Side-chain swaps in a minibinder against a Citrobacter tail fiber assembly protein

The binder covered a surface of the Citrobacter freundii complex tail fiber assembly protein formed by a short strand, an adjoining helix bearing both charged and nonpolar side chains, and a nearby methionine. All structures and binding effects here were model predictions, and experiments might show otherwise.

Target sequence: MDSQFYWSPSLGGFLLASDKQIRLESSTWPADAVEINDAVAATFMSKPAVGQVLGNVNGEPAWVDAYQAGLPRDIDRQNRINTATQYIDSMQWRDKALTGRLGENDLKKYGQWIDYIDELKALDIAEPVTWPYMPE

Starting binder sequence: SRRLTPRLRREFRAILRGEYYFPDEEEAEYILTALYELRRSGDISRKTLFIIRDAIMRLAKRQLDSVPPLYALPEELRRRYLRR

Co-folded model of the target and the binder:
């Protein structure tokens, strides 16, 4: 086998064959690493099609539907954080609070949106996620 | 070491905690290059190199449209040969 690459299902990624000896010496070589040919590696190191992500099927790299893989939860989380941040910015709540121009009702809403962002950041996305509801 | 800046230490800690967000593939490649520079200079162990590299790959795979090519990750070493 003259493969330049290995695939590790547990890593969810590729390894260089030229690193194998050094990784074994430092105990960082995944036990589940399998050789793959260069054409397979080249295919799955390229950009996925829309709606797909790199996954593992029967110990081999494969394009999988993002919905079925449960991926990408960290991207979904970041998109939700970005949306909330953009909404807070558009309402100018920070500047209004700093200048004493934010009314009691809007101050409560601002706090709810900050709590929502904090909840998103605190999610353990290594597990299946129940997304907190966006404030009204 | 001058190569292990306070910024890189903070970024590596965030990466290891799974809390880092890559803005693009070029930042991931920059961080990987800096990581290999630290190994080449002896500022980090081989074990530390591969632990952080693998954490970068896990995050990049989940966050970016494409995973940085593994064969490009040792590119610093190839750049030494290509510059000849």
């Amino acid at each position: 086998m003259d493969s330049q690459f290995y695939w590790s299902p547990s890593l969810g990624g590729f390894l260089l064959a030229s690193d194998k000896q050094i990784r074994l010496e430092s105990s960082t070589w995944p036990a589940d690493a399998v050789e793959i040919n260069d054409a397979v590696a080249a295919t799955f190191m390229s950009k996925p099609a829309v709606g797909q992500v790199l996954g593992n099927v029967n110990g081999e790299p494969a394009w999988v539907d993002a919905y079925q893989a449960g991926l990408p939860r960290d991207i979904d989380r970041q998109n939700r954080i970005n949306t909330a941040t953009q909404y807070i910015d558009s309402m100018q709540w920070r500047d209004k609070a700093l200048t004493g121009r934010l009314g009691e009702n809007d101050l409560k809403k601002y706090g709810q949106w900050i709590d929502y962002i904090d909840e998103l950041k605190a999610l353990d996305i290594a597990e299946p996620v129940t997304w907190p509801y966006m404030p009204e | 070491s001058r190569r292990l800046t306070p910024r890189l230490r903070r970024e590596f800690r965030a990466i290891l905690r799974g809390e880092y967000y890559f803005p693009d593939e070029e930042e991931a490649e920059y961080i990987l290059t800096a990581l290999y520079e630290l190994r080449r200079s002896g500022d980090i162990s081989r074990k530390t190199l591969f632990i952080i590299r693998d954490a970068i790959m896990r995050l990049a795979k989940r966050q970016l449209d494409s995973v940085p090519p593994l064969y490009a990750l040792p590119e610093e070493l190839r750049r030494r040969y290509l510059r000849r």

The 84-residue binder engaged the target mainly through its third and fourth helices. Each design was built from, and compared with, the best one so far, called the template.

The first design carried R46F/F50Y/D54E/P74E, which was predicted to hurt binding severely. In the template, binder Arg46 and Asp54 formed salt bridges with target Glu25 and Arg23, Phe50 lay against the target helix, and Pro74 covered target Leu16. All were altered together and no reliable pose emerged, so the cause remained open.

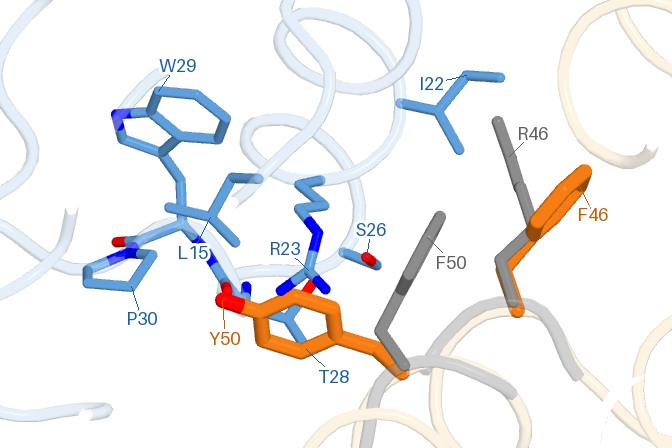
F50Y and R46F overlaid on the template pose near target Ile22, Arg23 and Thr28, with old side chains gray, new ones orange and target residues blue. These views use one predicted model apiece and draw its polar contacts as dashes; a bond that most other predictions lack is treated as absent in the text.

The computed binding call for D54E/R62V/Q63I/P69L was a large loss. The complex could not be modelled with confidence. Binder Arg62, Gln63 and Pro69 had only grazed the target, making the lengthened acid at 54 a plausible but unproven cause.

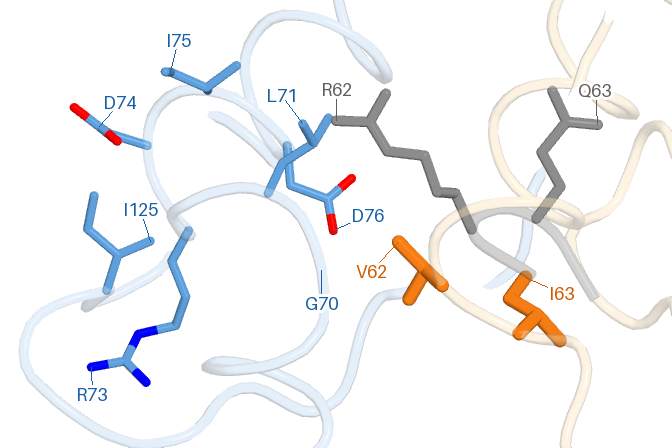
R62V and Q63I near target Leu71, Asp74 and Ile75.

The predicted affinity conferred by P68A exceeded that of the template. Pro68, in the binder's fourth helix, had made no lasting contact. In a shifted pose, Ala68 rested against target Met45, as did binder Val67, which also gained a backbone hydrogen bond to it. Replacing proline frees a backbone NH and removes a rigid ring, which may have let this segment settle closer. This design became the template.

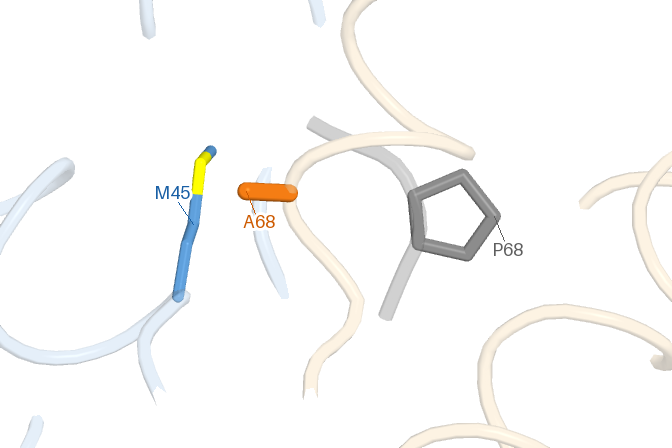
P68A beside target Met45.

The F22L/K47W/D54Q/S66Y mutant was expected to bind far less avidly than the template. Its placement was uncertain. The swaps removed the charge that paired with target Arg23 and put large rings where binder Lys47 had met target Thr28 and binder Ser66 had bonded to the Met45 backbone. Any of these could have mattered.

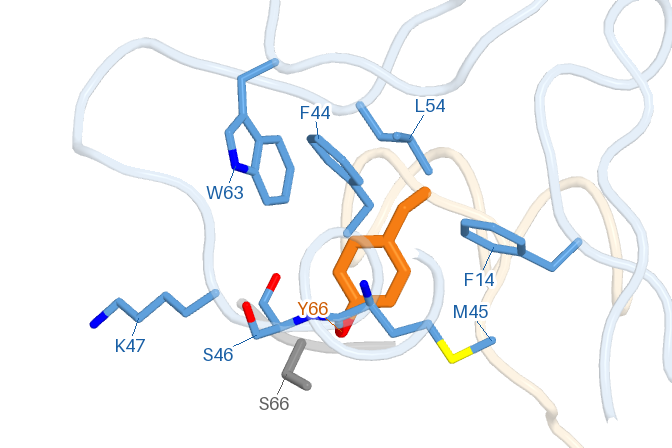
S66Y overlaid on the template pose near target Met45, Ser46 and Lys47.

In the model, R46A/E75D raised affinity. Binder Ala46 still touched target Ile22 but gave up the Glu25 salt bridge, which thus appeared dispensable. In the fourth helix, Asp75 hydrogen-bonded to target Ser18, whereas Glu75 had held no contact, and binder Arg78 joined it as the pose shifted. Both swaps were carried forward, their contributions unresolved.

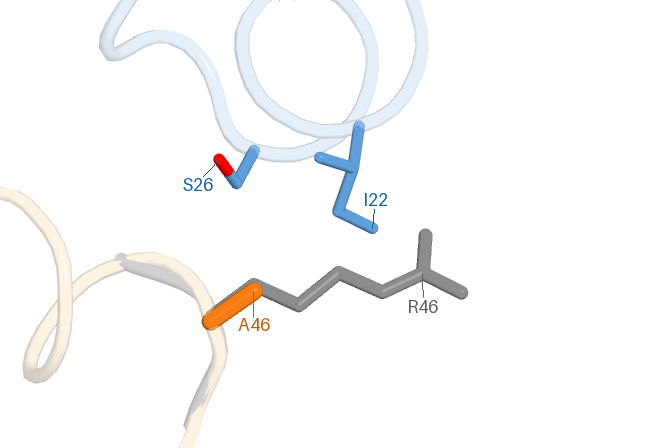
R46A near target Ile22 and Ser26, with the old binder overlaid on the new pose.

With D54E/V67I/Y71M/R78P in the binder, predicted affinity fell steeply. No dependable pose was found. Methionine lacks the hydroxyl available to binder Tyr71 for its bond to the target Phe14 backbone, while proline could have distorted the fourth helix and could not replace Arg78's links to target Ser18 and Asp19.

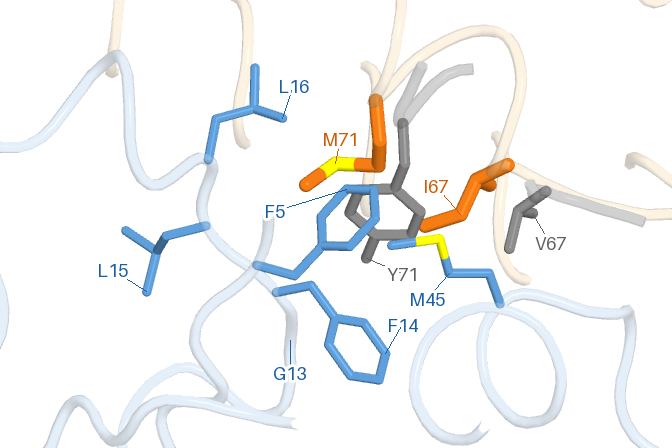
Y71M and V67I near target Phe14, Leu16 and Met45.

Next came F50K, which was predicted to hurt binding badly. Phe50, in the binder's third helix, had nestled among target Asp19, Ile22, Arg23 and Thr28, and with lysine there the pose became unreliable. The site probably needed a broad nonpolar face, and a positive charge beside Arg23 may have added repulsion.

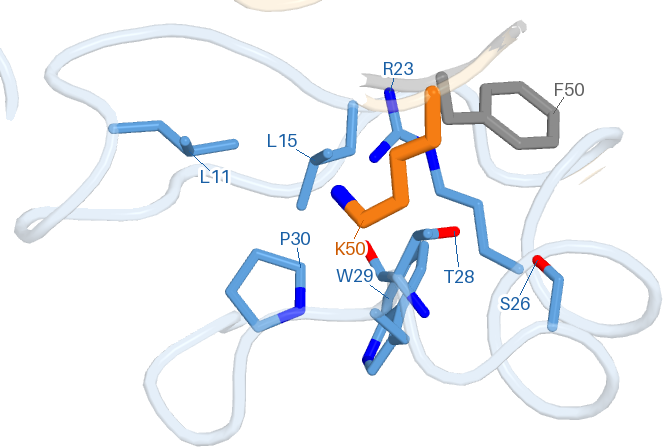
F50K overlaid on the template pose near target Arg23, Ser26 and Thr28.

For L16E/Y71R, the predicted binding call was a large loss. Binder position 16 stayed off the interface, although a charge there might have affected folding. Arg71 still reached target Met45 but lost tyrosine's packing and hydrogen bond at Phe14. The shifted binder also let go of target Leu16, Ser18 and Lys47.

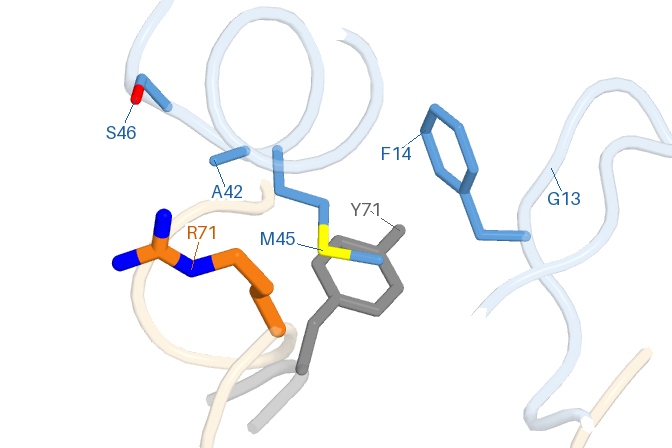
Y71R near target Gly13, Phe14 and Met45.

The modelled affinity conferred by F50Q trailed the template's by a wide margin. Binder Gln50 hydrogen-bonded to target Arg23 and still touched Thr28, but no longer covered Asp19 or Ile22. Even with a new salt bridge from binder Arg53 to Asp19, polar contacts apparently could not replace the ring.

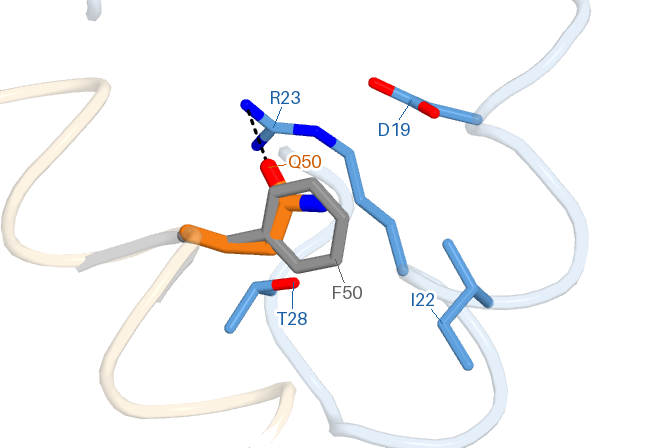
F50Q among target Asp19, Ile22, Arg23 and Thr28, with the old binder overlaid on the new pose.

The P74A mutant was expected to bind about as well as the template. Alanine only brushed target Leu16, which proline had covered. Elsewhere, gains at target Phe5 and Leu54 may have offset losses at Met45 and Lys47. The template kept Pro74.

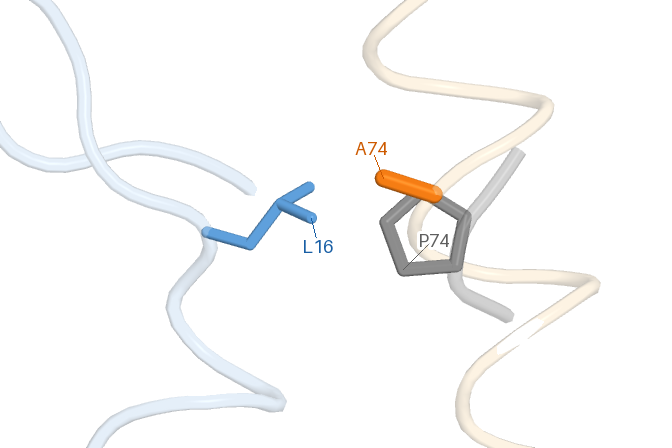
P74A beside target Leu16, with the old binder overlaid on the new pose.

K47M sharply lowered computed affinity. No trustworthy pose remained. Binder Lys47, in the third helix, had lain against target Thr28, a contact methionine might have been expected to keep. The packing alone did not explain the result, which suggested a role for the charged tip.

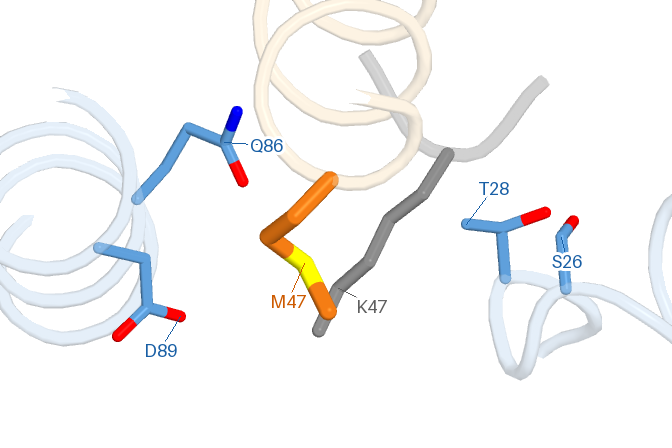
K47M overlaid on the template pose near target Ser26 and Thr28.

When the binder carried Y71W, its predicted affinity fell. Tryptophan kept contact with target Phe14 and Met45 and added Gly13, but lost the hydrogen bond to the Phe14 backbone. A larger ring seemed a poor trade for a well-placed hydroxyl.

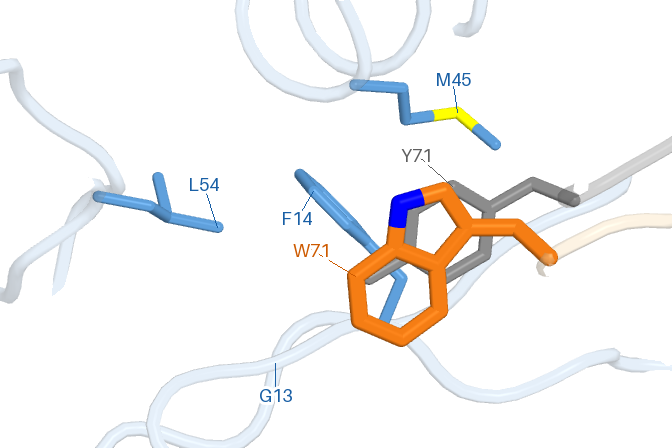
Y71W among target Gly13, Phe14 and Met45.

The next design carried Y21V/K47R/K61Y/L64A, which was predicted to help binding. Binder Arg47 kept the Thr28 contact and added hydrogen bonds to the backbone of target Ser26 and Ser27, as suits a side chain with several donors. In the same helix, Tyr61 exchanged lysine's bond to target Gly12 for one to the Phe14 backbone and lay across Gly13, Phe14 and Leu54. Binder Val21 stayed clear of the target, and Ala64 only skimmed it. Binder Tyr71 gained target Phe5 and Leu16, while the Ser18 bonds disappeared. No swap could be credited alone, and all four entered the template.

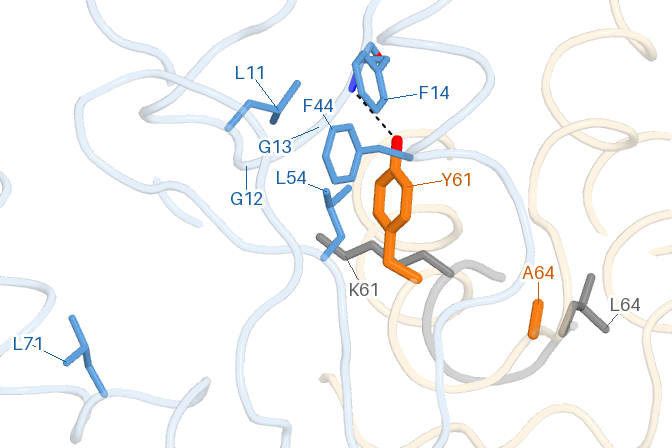
K61Y and L64A near target Gly13, Phe14 and Leu54.

The modelled binding call for F50Y/Y61S/D65E/A68F was a large loss. Binder Tyr50 retained the ring contacts and added a hydrogen bond to target Asp19. However, Ser61 kept only target Leu54, and Glu65 lost aspartate's hold on target Lys47. Phe68 lay against target Ser46 to Pro48, and the hydrogen bonds from binder positions 66 to 68 to Met45 vanished, perhaps because the ring pushed that segment away.

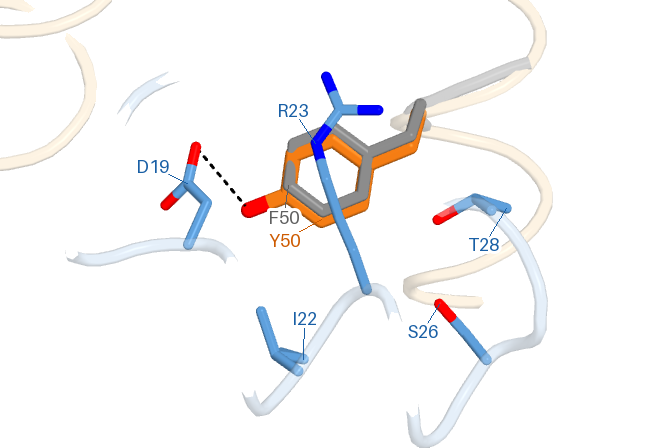
F50Y among target Asp19, Ile22, Arg23 and Thr28, with the old binder overlaid on the new pose.

The affinity predicted for L16E/D54N/R58W/V67Y fell far short of the template's. The binder adopted a different pose, with Trp58 against target Val53 and Ala69 to Leu71. Binder Asn54 lost the Arg23 salt bridge and Tyr67 left Met45, and the new patch apparently did not compensate.

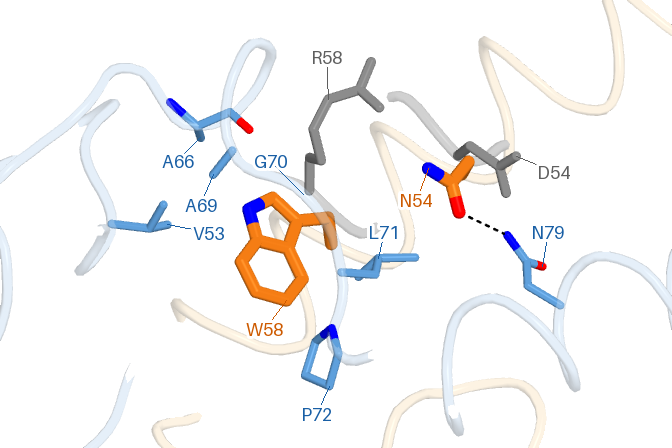
R58W and D54N near target Val53, Ala69, Leu71 and Asn79, with the old binder overlaid on the new pose.

The E19Y/S66A mutant was expected to bind less avidly than the template. Binder position 19 made no lasting contact either way. Ala66, in the loop before the fourth helix, lost serine's hydrogen bond to the target Met45 backbone and its contact with Ser46, and binder Tyr71 slipped off target Phe5 and Leu16. The missing hydroxyl was the likelier cause.

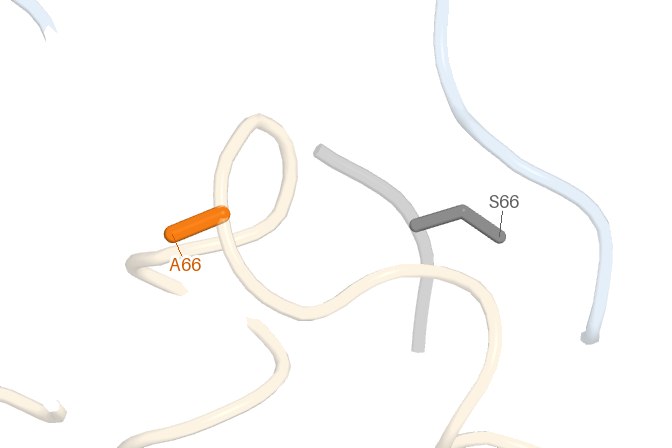
S66A, with the old binder overlaid on the new pose and no target residue close enough to draw.

A46R/R47K/Y61K/A68Y greatly lowered predicted affinity. Restoring binder Arg46 did not restore its salt bridge, binder Lys47 lacked arginine's bonds to target Ser26 and Ser27, and Lys61 gave up target Phe14. Tyr68 rested on target Lys47 and Pro48, and the hydrogen bonds to Met45 were again lost, as with phenylalanine at this position.

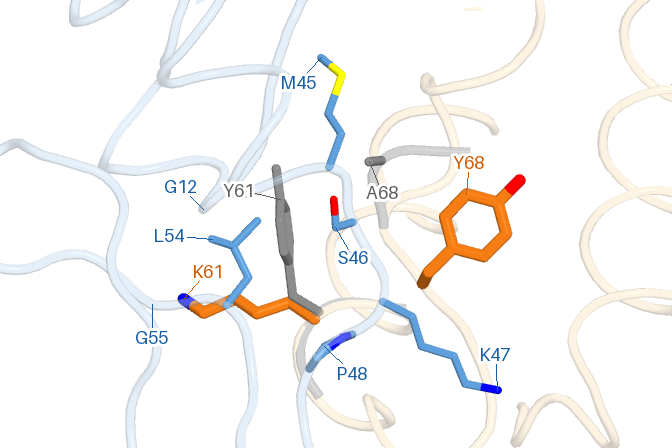
Y61K and A68Y near target Gly12, Lys47, Pro48 and Leu54, with the old binder overlaid on the new pose.

The best design overall combined Y21V/R46A/K47R/K61Y/L64A/P68A/E75D. It had a confidently modelled interface and was predicted to bind far better than the starting binder.

Final sequence: SRRLTPRLRREFRAILRGEYVFPDEEEAEYILTALYELRRSGDISARTLFIIRDAIMRLAYRQADSVAPLYALPDELRRRYLRR

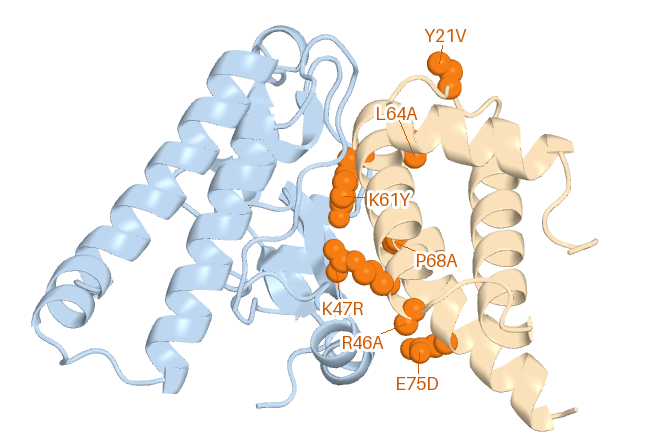
The final complex, with the target pale blue, the binder pale orange and the side chains that differ from the start as orange spheres.

Against the target helix and the loop after it, the predictions favored phenylalanine at binder position 50 and a positive residue at 47, with arginine able to reach the backbone. They disfavored lysine or glutamine at 50 and methionine at 47. Aspartate at 54, paired with target Arg23, seemed worth keeping, although it was never swapped alone.

Along the target strand, they favored tyrosine at binder position 71 and probably at 61, each combining ring packing with a hydrogen bond to the Phe14 backbone. Around target Met45, they favored a compact binder segment of Asp65, Ser66, Val67 and Ala68, held largely by hydrogen bonds to the target backbone. Proline at 68 fared worse than alanine, and every design with an aromatic ring at 66, 67 or 68 fared much worse than its template, though always alongside other swaps.